User: I have two sequences and want to learn what makes one a better partner for the other. The target is NapF, a ferredoxin-type protein from Pseudomonadota.
Target, NapF: MADGGGFDPGRRRVLFGRRRAERPALRPPWARAHDFTDLCTRCGACEAACAETIIVKGDGGFPTVDFRRGECTFCGACADACPQPIFDRTTRAWTAAPAVGRGCLTRAGVICQTCRDICPENAFSFVLVPHAAPRPVLDATRCTGCGACVSACPGEAITMEVRHGA
Starting binder, a 76-residue minibinder: QSEEKIRKVRKLMIKELFNFMKFIKKNSKKMSKKEKEREMRKVHRKMKNLNKQVGGNLFYPLQSHLQIMKKFIQQQ
Where do they meet?

Reply: Structures and binding effects here are all computed; none has been measured. In the model, the binder's first and third helices cover a largely greasy patch of the target: Leu105, Val110 to Cys112, Ile118, Ala152 and Pro154, with Asp117 adding negative charge. From the binder, Ile14, Leu17, Phe18, Met21 and Ile68 supply nonpolar contacts. Arg10 forms a salt bridge with target Asp117, while Arg7, Ser64 and Gln67 hydrogen-bond to target backbone.

User: Trial 1 is F18K/Q67E/I68V. What do those residues do beforehand, and what follows?

Reply: Phe18 lies against the target's Ala152, Cys153 and Pro154; Gln67 touches Val110 and hydrogen-bonds to the backbone of Ile111; Ile68 sits among Leu105, Cys112 and Pro154. The variant is predicted to bind about as tightly as the start, which remains the incumbent. Lys18 now hydrogen-bonds to the backbone of Ser151, Glu67 only grazes the target, and Val68 keeps a nonpolar contact with Leu105 and Cys112. Gains and losses may offset each other, but the three effects cannot be separated.

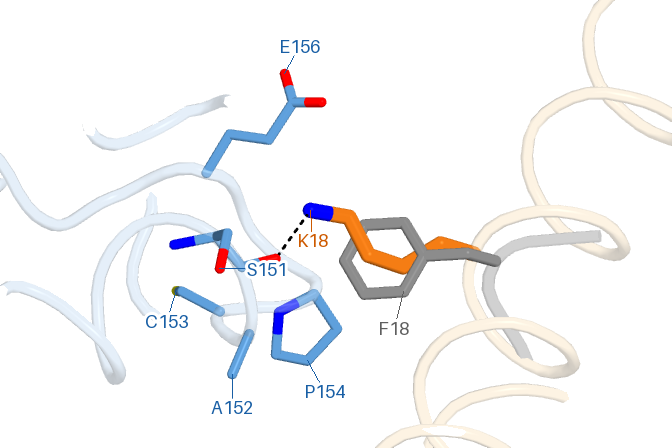
F18K in trial 1, with the old side chain gray, the new one orange and target residues Ser151, Ala152, Cys153, Pro154 and Glu156 blue. Each close-up shows one of several predicted models, with close polar atoms joined by dashes; a bond that most other predictions lack is treated as absent in the text.

User: Trial 2 takes the incumbent and makes R7V/P61R/K71V. Does that help?

Reply: At the outset, Arg7 hydrogen-bonds to the backbone of target Ile118, Pro61 grazes Asp117, and Lys71 rests on Val110. The combination is predicted to bind more weakly, so the incumbent stays. The binder shifts to a different pose in which none of the three new residues holds a steady contact. Valine cannot replace arginine's side-chain hydrogen bond, which may contribute, though no single substitution can be blamed.

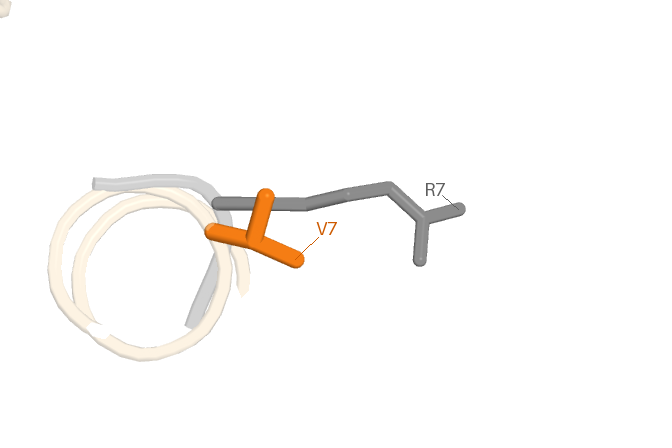
R7V in trial 2, with the old binder laid onto the new pose and no target residue close enough to be drawn.

User: Trial 3 is a single substitution, Q67I. What is at stake?

Reply: Gln67, on the third helix, touches target Val110 and hydrogen-bonds to the backbone of Ile111. Isoleucine is expected to hurt badly, and the incumbent is kept. The model no longer settles on a way of docking, so no new contacts can be trusted. A likely reason is that isoleucine's side chain cannot form the hydrogen bond that glutamine makes.

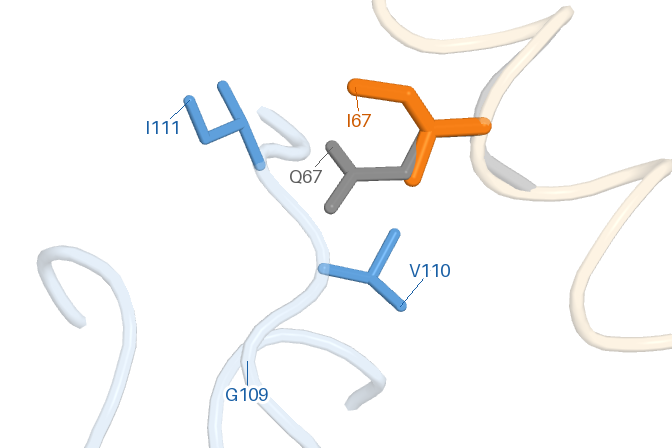
Q67I laid onto the earlier design's pose, with target residues Gly109, Val110 and Ile111.

User: And trial 4, I68E?

Reply: Ile68 is buried against the target's Leu105, Cys112 and Pro154. With glutamate there, binding is predicted to be far weaker; the incumbent is unchanged. Again the model finds no dependable docked arrangement. Putting a negative charge into nonpolar surroundings is the probable cost, whereas valine at this position, in trial 1, kept a greasy contact.

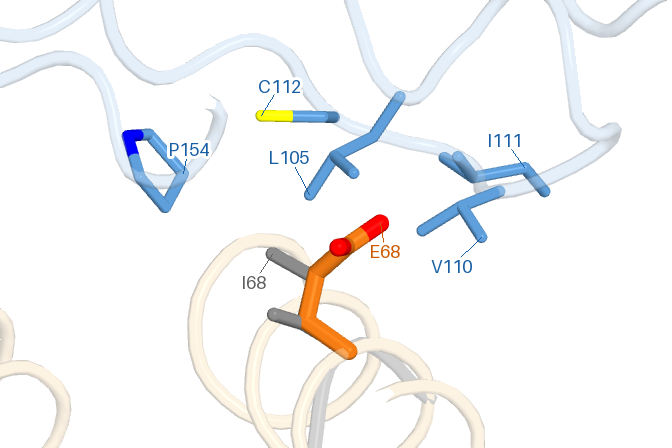
I68E laid onto the earlier design's pose, with target residues Leu105, Val110, Ile111, Cys112 and Pro154.

User: Trial 5 is E4R, near the start of the first helix. Does Glu4 touch anything?

Reply: No, it has no steady contact with the target. Even so, the substitution is predicted to bind more tightly, and the E4R design becomes the incumbent. Arg4 makes no steady contact either, so the contacts do not explain the gain. The reversal of charge might act at longer range, but that is only a guess.

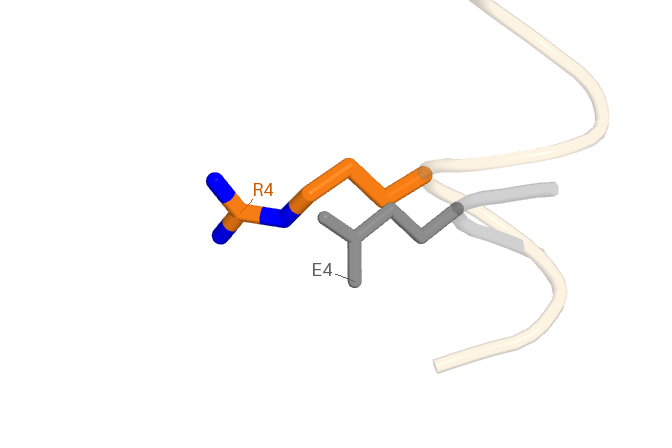
E4R in trial 5, with no target residue close enough to be drawn.

User: Working from that design, trial 6 is M21I. What happens?

Reply: Met21 leans on target Pro154. Isoleucine is predicted to bind far more weakly, leaving the incumbent in place. No reliable pose emerges. Both side chains are nonpolar, so loss of greasy character is not the answer; shape may matter, but the contacts do not settle it.

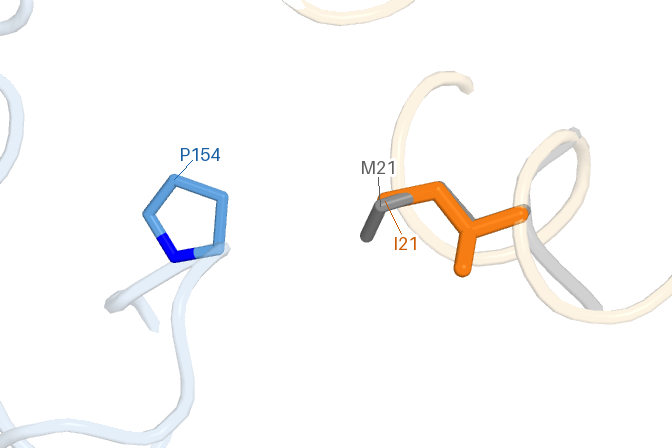
M21I laid onto the earlier design's pose, with target residue Pro154.

User: Trial 7 puts a large charged residue on the third helix: S64R. What does it replace?

Reply: It replaces a small serine that hydrogen-bonds to the backbone of target Ile111. Predicted binding is essentially unchanged, so the incumbent is retained. Arg64 reaches Ile111 and Gln113 and forms a salt bridge with Asp117, but Arg10 loses its hydrogen bond to Thr114 and Gln67 loses its contacts with Ile111. The new charge pairing may simply be paid for by those losses.

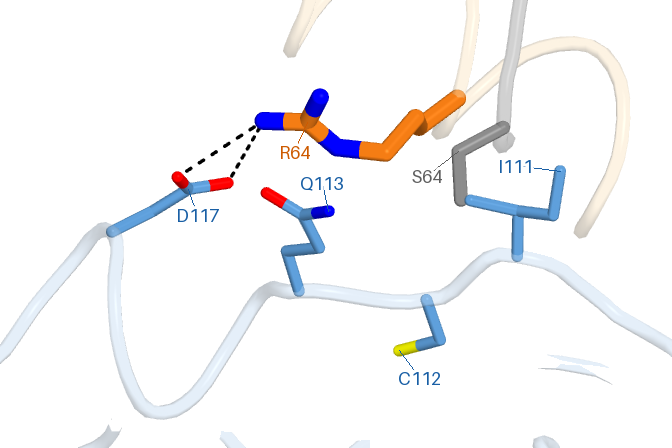
S64R in trial 7, with target residues Ile111, Cys112, Gln113 and Asp117.

User: Trial 8 is F18R, on its own this time. How does arginine compare with phenylalanine?

Reply: Phe18 covers target Ala152, Cys153 and Pro154. Arginine is expected to hurt, and the incumbent holds. This is despite a salt bridge with target Glu156, hydrogen bonds to the backbone of Ser151 and Cys153, and continued contact with Pro154. The likeliest loss is the nonpolar aromatic surface against Ala152.

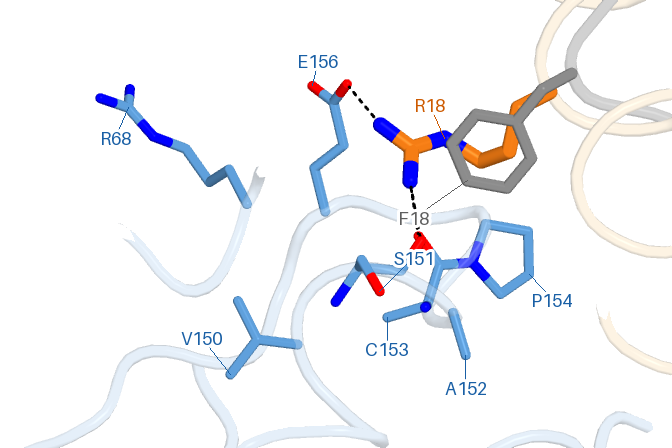
F18R in trial 8, with target residues Arg68, Val150, Ser151, Ala152, Cys153, Pro154 and Glu156.

User: Trial 9 is R10L/L17F/K71I. Doesn't that give up a salt bridge?

Reply: It does: Arg10 pairs with target Asp117 and hydrogen-bonds to Thr114, while Leu17 touches Pro154 and Lys71 touches Val110. Yet the trio is predicted to bind more tightly, and it becomes the incumbent. Leu10 contacts Asp117 and Ile118, Phe17 stays on Pro154, and Ile71 only skims Val110. Elsewhere, His65 reaches Thr114. More nonpolar surface on a greasy site is a plausible reason, but credit cannot be divided among the three.

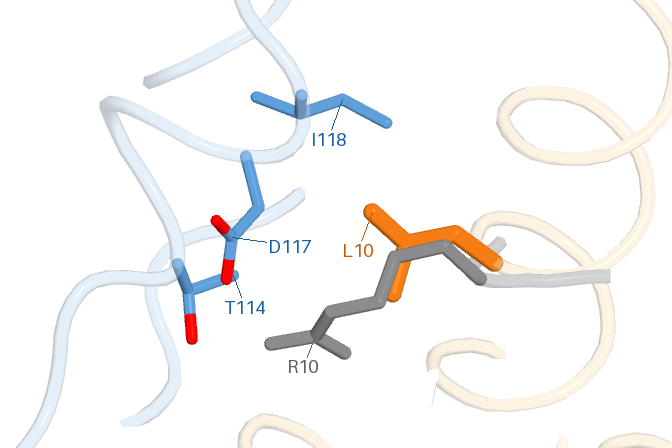
R10L in trial 9, with target residues Thr114, Asp117 and Ile118.

User: Trial 10 applies L10R/F18M/H65S to that design. What do the three residues contribute there?

Reply: Leu10 contacts target Asp117 and Ile118, Phe18 contacts Ala152 and Pro154, and His65 contacts Thr114. Together the substitutions are predicted to bind far more weakly, so the incumbent survives. The docked pose is lost. Less nonpolar and aromatic surface could be the reason, with no way to say which change matters most.

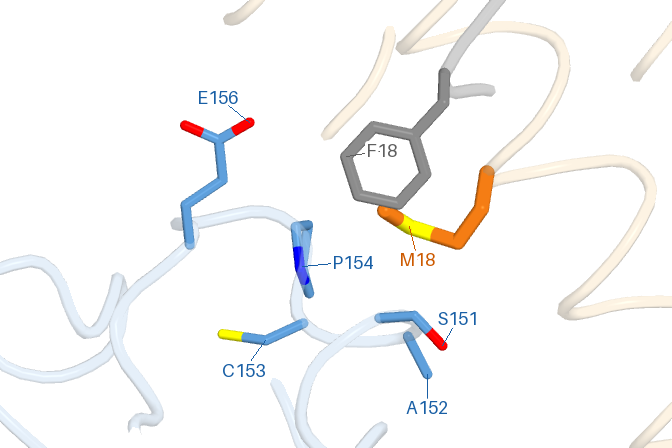
F18M in trial 10, with target residues Ser151, Ala152, Cys153, Pro154 and Glu156.

User: Trial 11 is I14M, one nonpolar residue for another. Is it a harmless swap?

Reply: Ile14 sits against target Ala152. Methionine is predicted to bind more weakly, and the incumbent stays. The binder adopts a different pose, where Met14 has no steady contact. Methionine's longer, more flexible side chain may suit this spot less well than compact isoleucine.

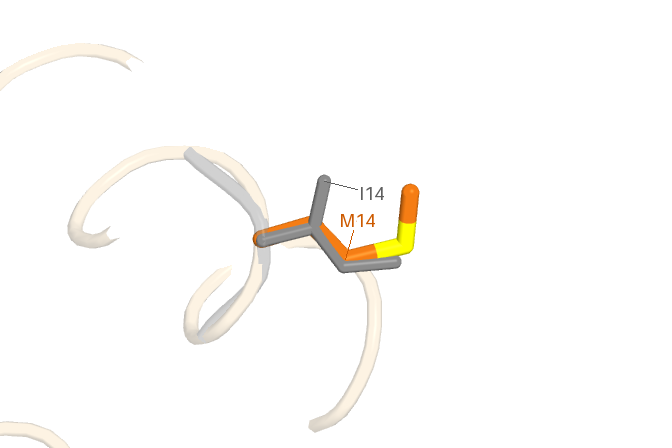
I14M, with the old binder laid onto the new pose and no target residue close enough to be drawn.

User: Trial 12 returns to S64R, now beside Leu10, Phe17 and Ile71. Is the answer the same?

Reply: Ser64 again begins with its hydrogen bond to the backbone of target Ile111. This time arginine is predicted to bind more tightly, and the design becomes the incumbent. Arg64 contacts Ile111 and Gln113 and pairs with Asp117; His65 also gains a hydrogen bond to Thr114. Since Leu10 cannot form a salt bridge, Arg64 may now fill an unmet need for charge beside Asp117.

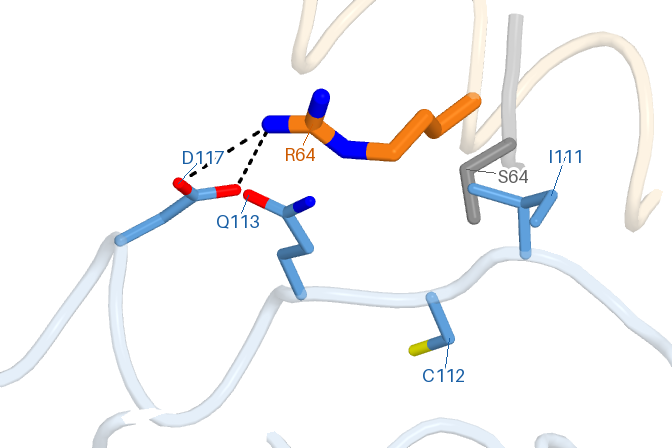
S64R in trial 12, with target residues Ile111, Cys112, Gln113 and Asp117.

User: Trial 13 is L10R/F17L/K30S. Where do these residues stand?

Reply: Leu10 touches target Asp117 and Ile118, Phe17 touches Pro154, and Lys30 has no steady contact. The set is predicted to bind far more weakly; the incumbent is kept. Arg10 still reaches Asp117 and Ile118, and Leu17 still meets Pro154, but Phe18 leaves Ala152 and Arg64 leaves Ile111. Two arginines crowding one aspartate may be part of it, though the substitutions are not separable.

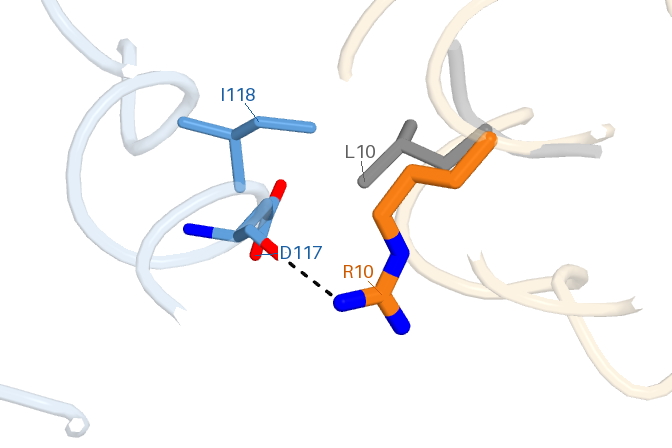
L10R in trial 13, with target residues Asp117 and Ile118.

User: Trial 14 is I68F. Would a bigger nonpolar residue fill the site better?

Reply: Ile68 already meets target Leu105, Cys112 and Pro154. Phenylalanine is expected to hurt severely, and the incumbent remains. The model gives no trustworthy docking. As phenylalanine is also nonpolar, its greater size is the likely problem.

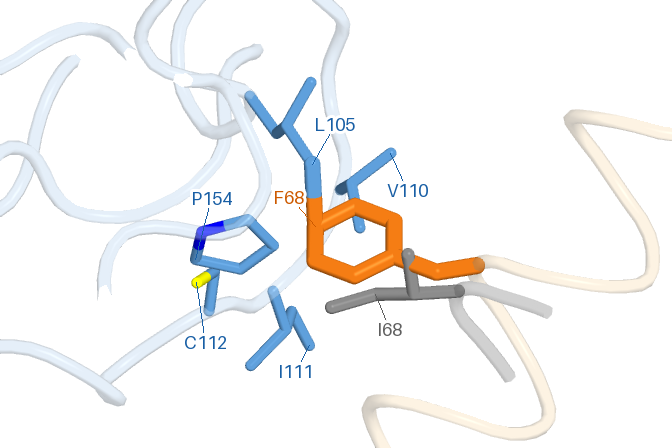
I68F in trial 14, with target residues Leu105, Val110, Ile111, Cys112 and Pro154.

User: Trial 15 tries F18R on the current incumbent. Does the new background change the answer?

Reply: Here Phe18 rests on target Ala152 and Pro154. Arginine is once more predicted to bind more weakly, so the incumbent stands. It hydrogen-bonds to the backbone of Ser151 and Cys153 and pairs with Glu156, but the contact with Ala152 goes, and Ile68 loses Pro154. As before, polar gains seem not to repay lost nonpolar contact.

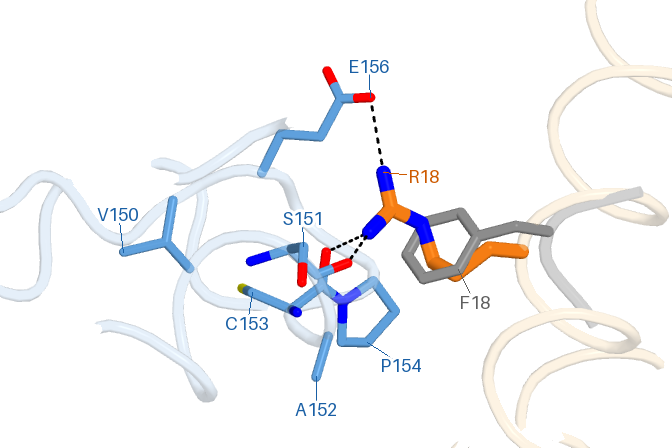
F18R in trial 15, with target residues Val150, Ser151, Ala152, Cys153, Pro154 and Glu156.

User: Which design is best overall?

Reply: The one from trial 12, carrying E4R/R10L/L17F/S64R/K71I. It is predicted to bind far more tightly than the start, in a well-defined pose.
Final binder: QSERKIRKVLKLMIKEFFNFMKFIKKNSKKMSKKEKEREMRKVHRKMKNLNKQVGGNLFYPLQRHLQIMKIFIQQQ

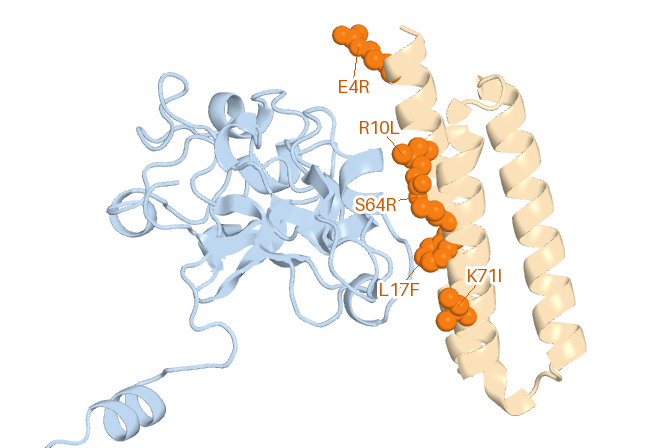
The whole final complex, with the target pale blue, the binder pale orange and the side chains that differ from the start shown as orange spheres.

User: So what does this target want from a binder?

Reply: The predictions favor a nonpolar core with charge at its edge. Position 68 wants a mid-sized aliphatic residue: isoleucine works and valine is tolerated in company, while glutamate and phenylalanine fail. Position 14 favors isoleucine over methionine, and position 21 methionine over isoleucine. Position 18 favors phenylalanine over arginine, although lysine came out level within a triple substitution.

Leucine at 10, phenylalanine at 17 and isoleucine at 71 look good together, but their separate worth is unknown. Arginine at 64 suits target Asp117, most clearly once position 10 is leucine. Position 67 favors a polar side chain, glutamine above all, and isoleucine there is best avoided. In the final model, Arg7 and Lys11 also pair with target Glu71, so positive charge fits that edge. Arginine at position 4 is favored too, for reasons the contacts leave open.

Above all, avoid placing charge in the greasy center, and do not assume that a new salt bridge repays lost nonpolar contact.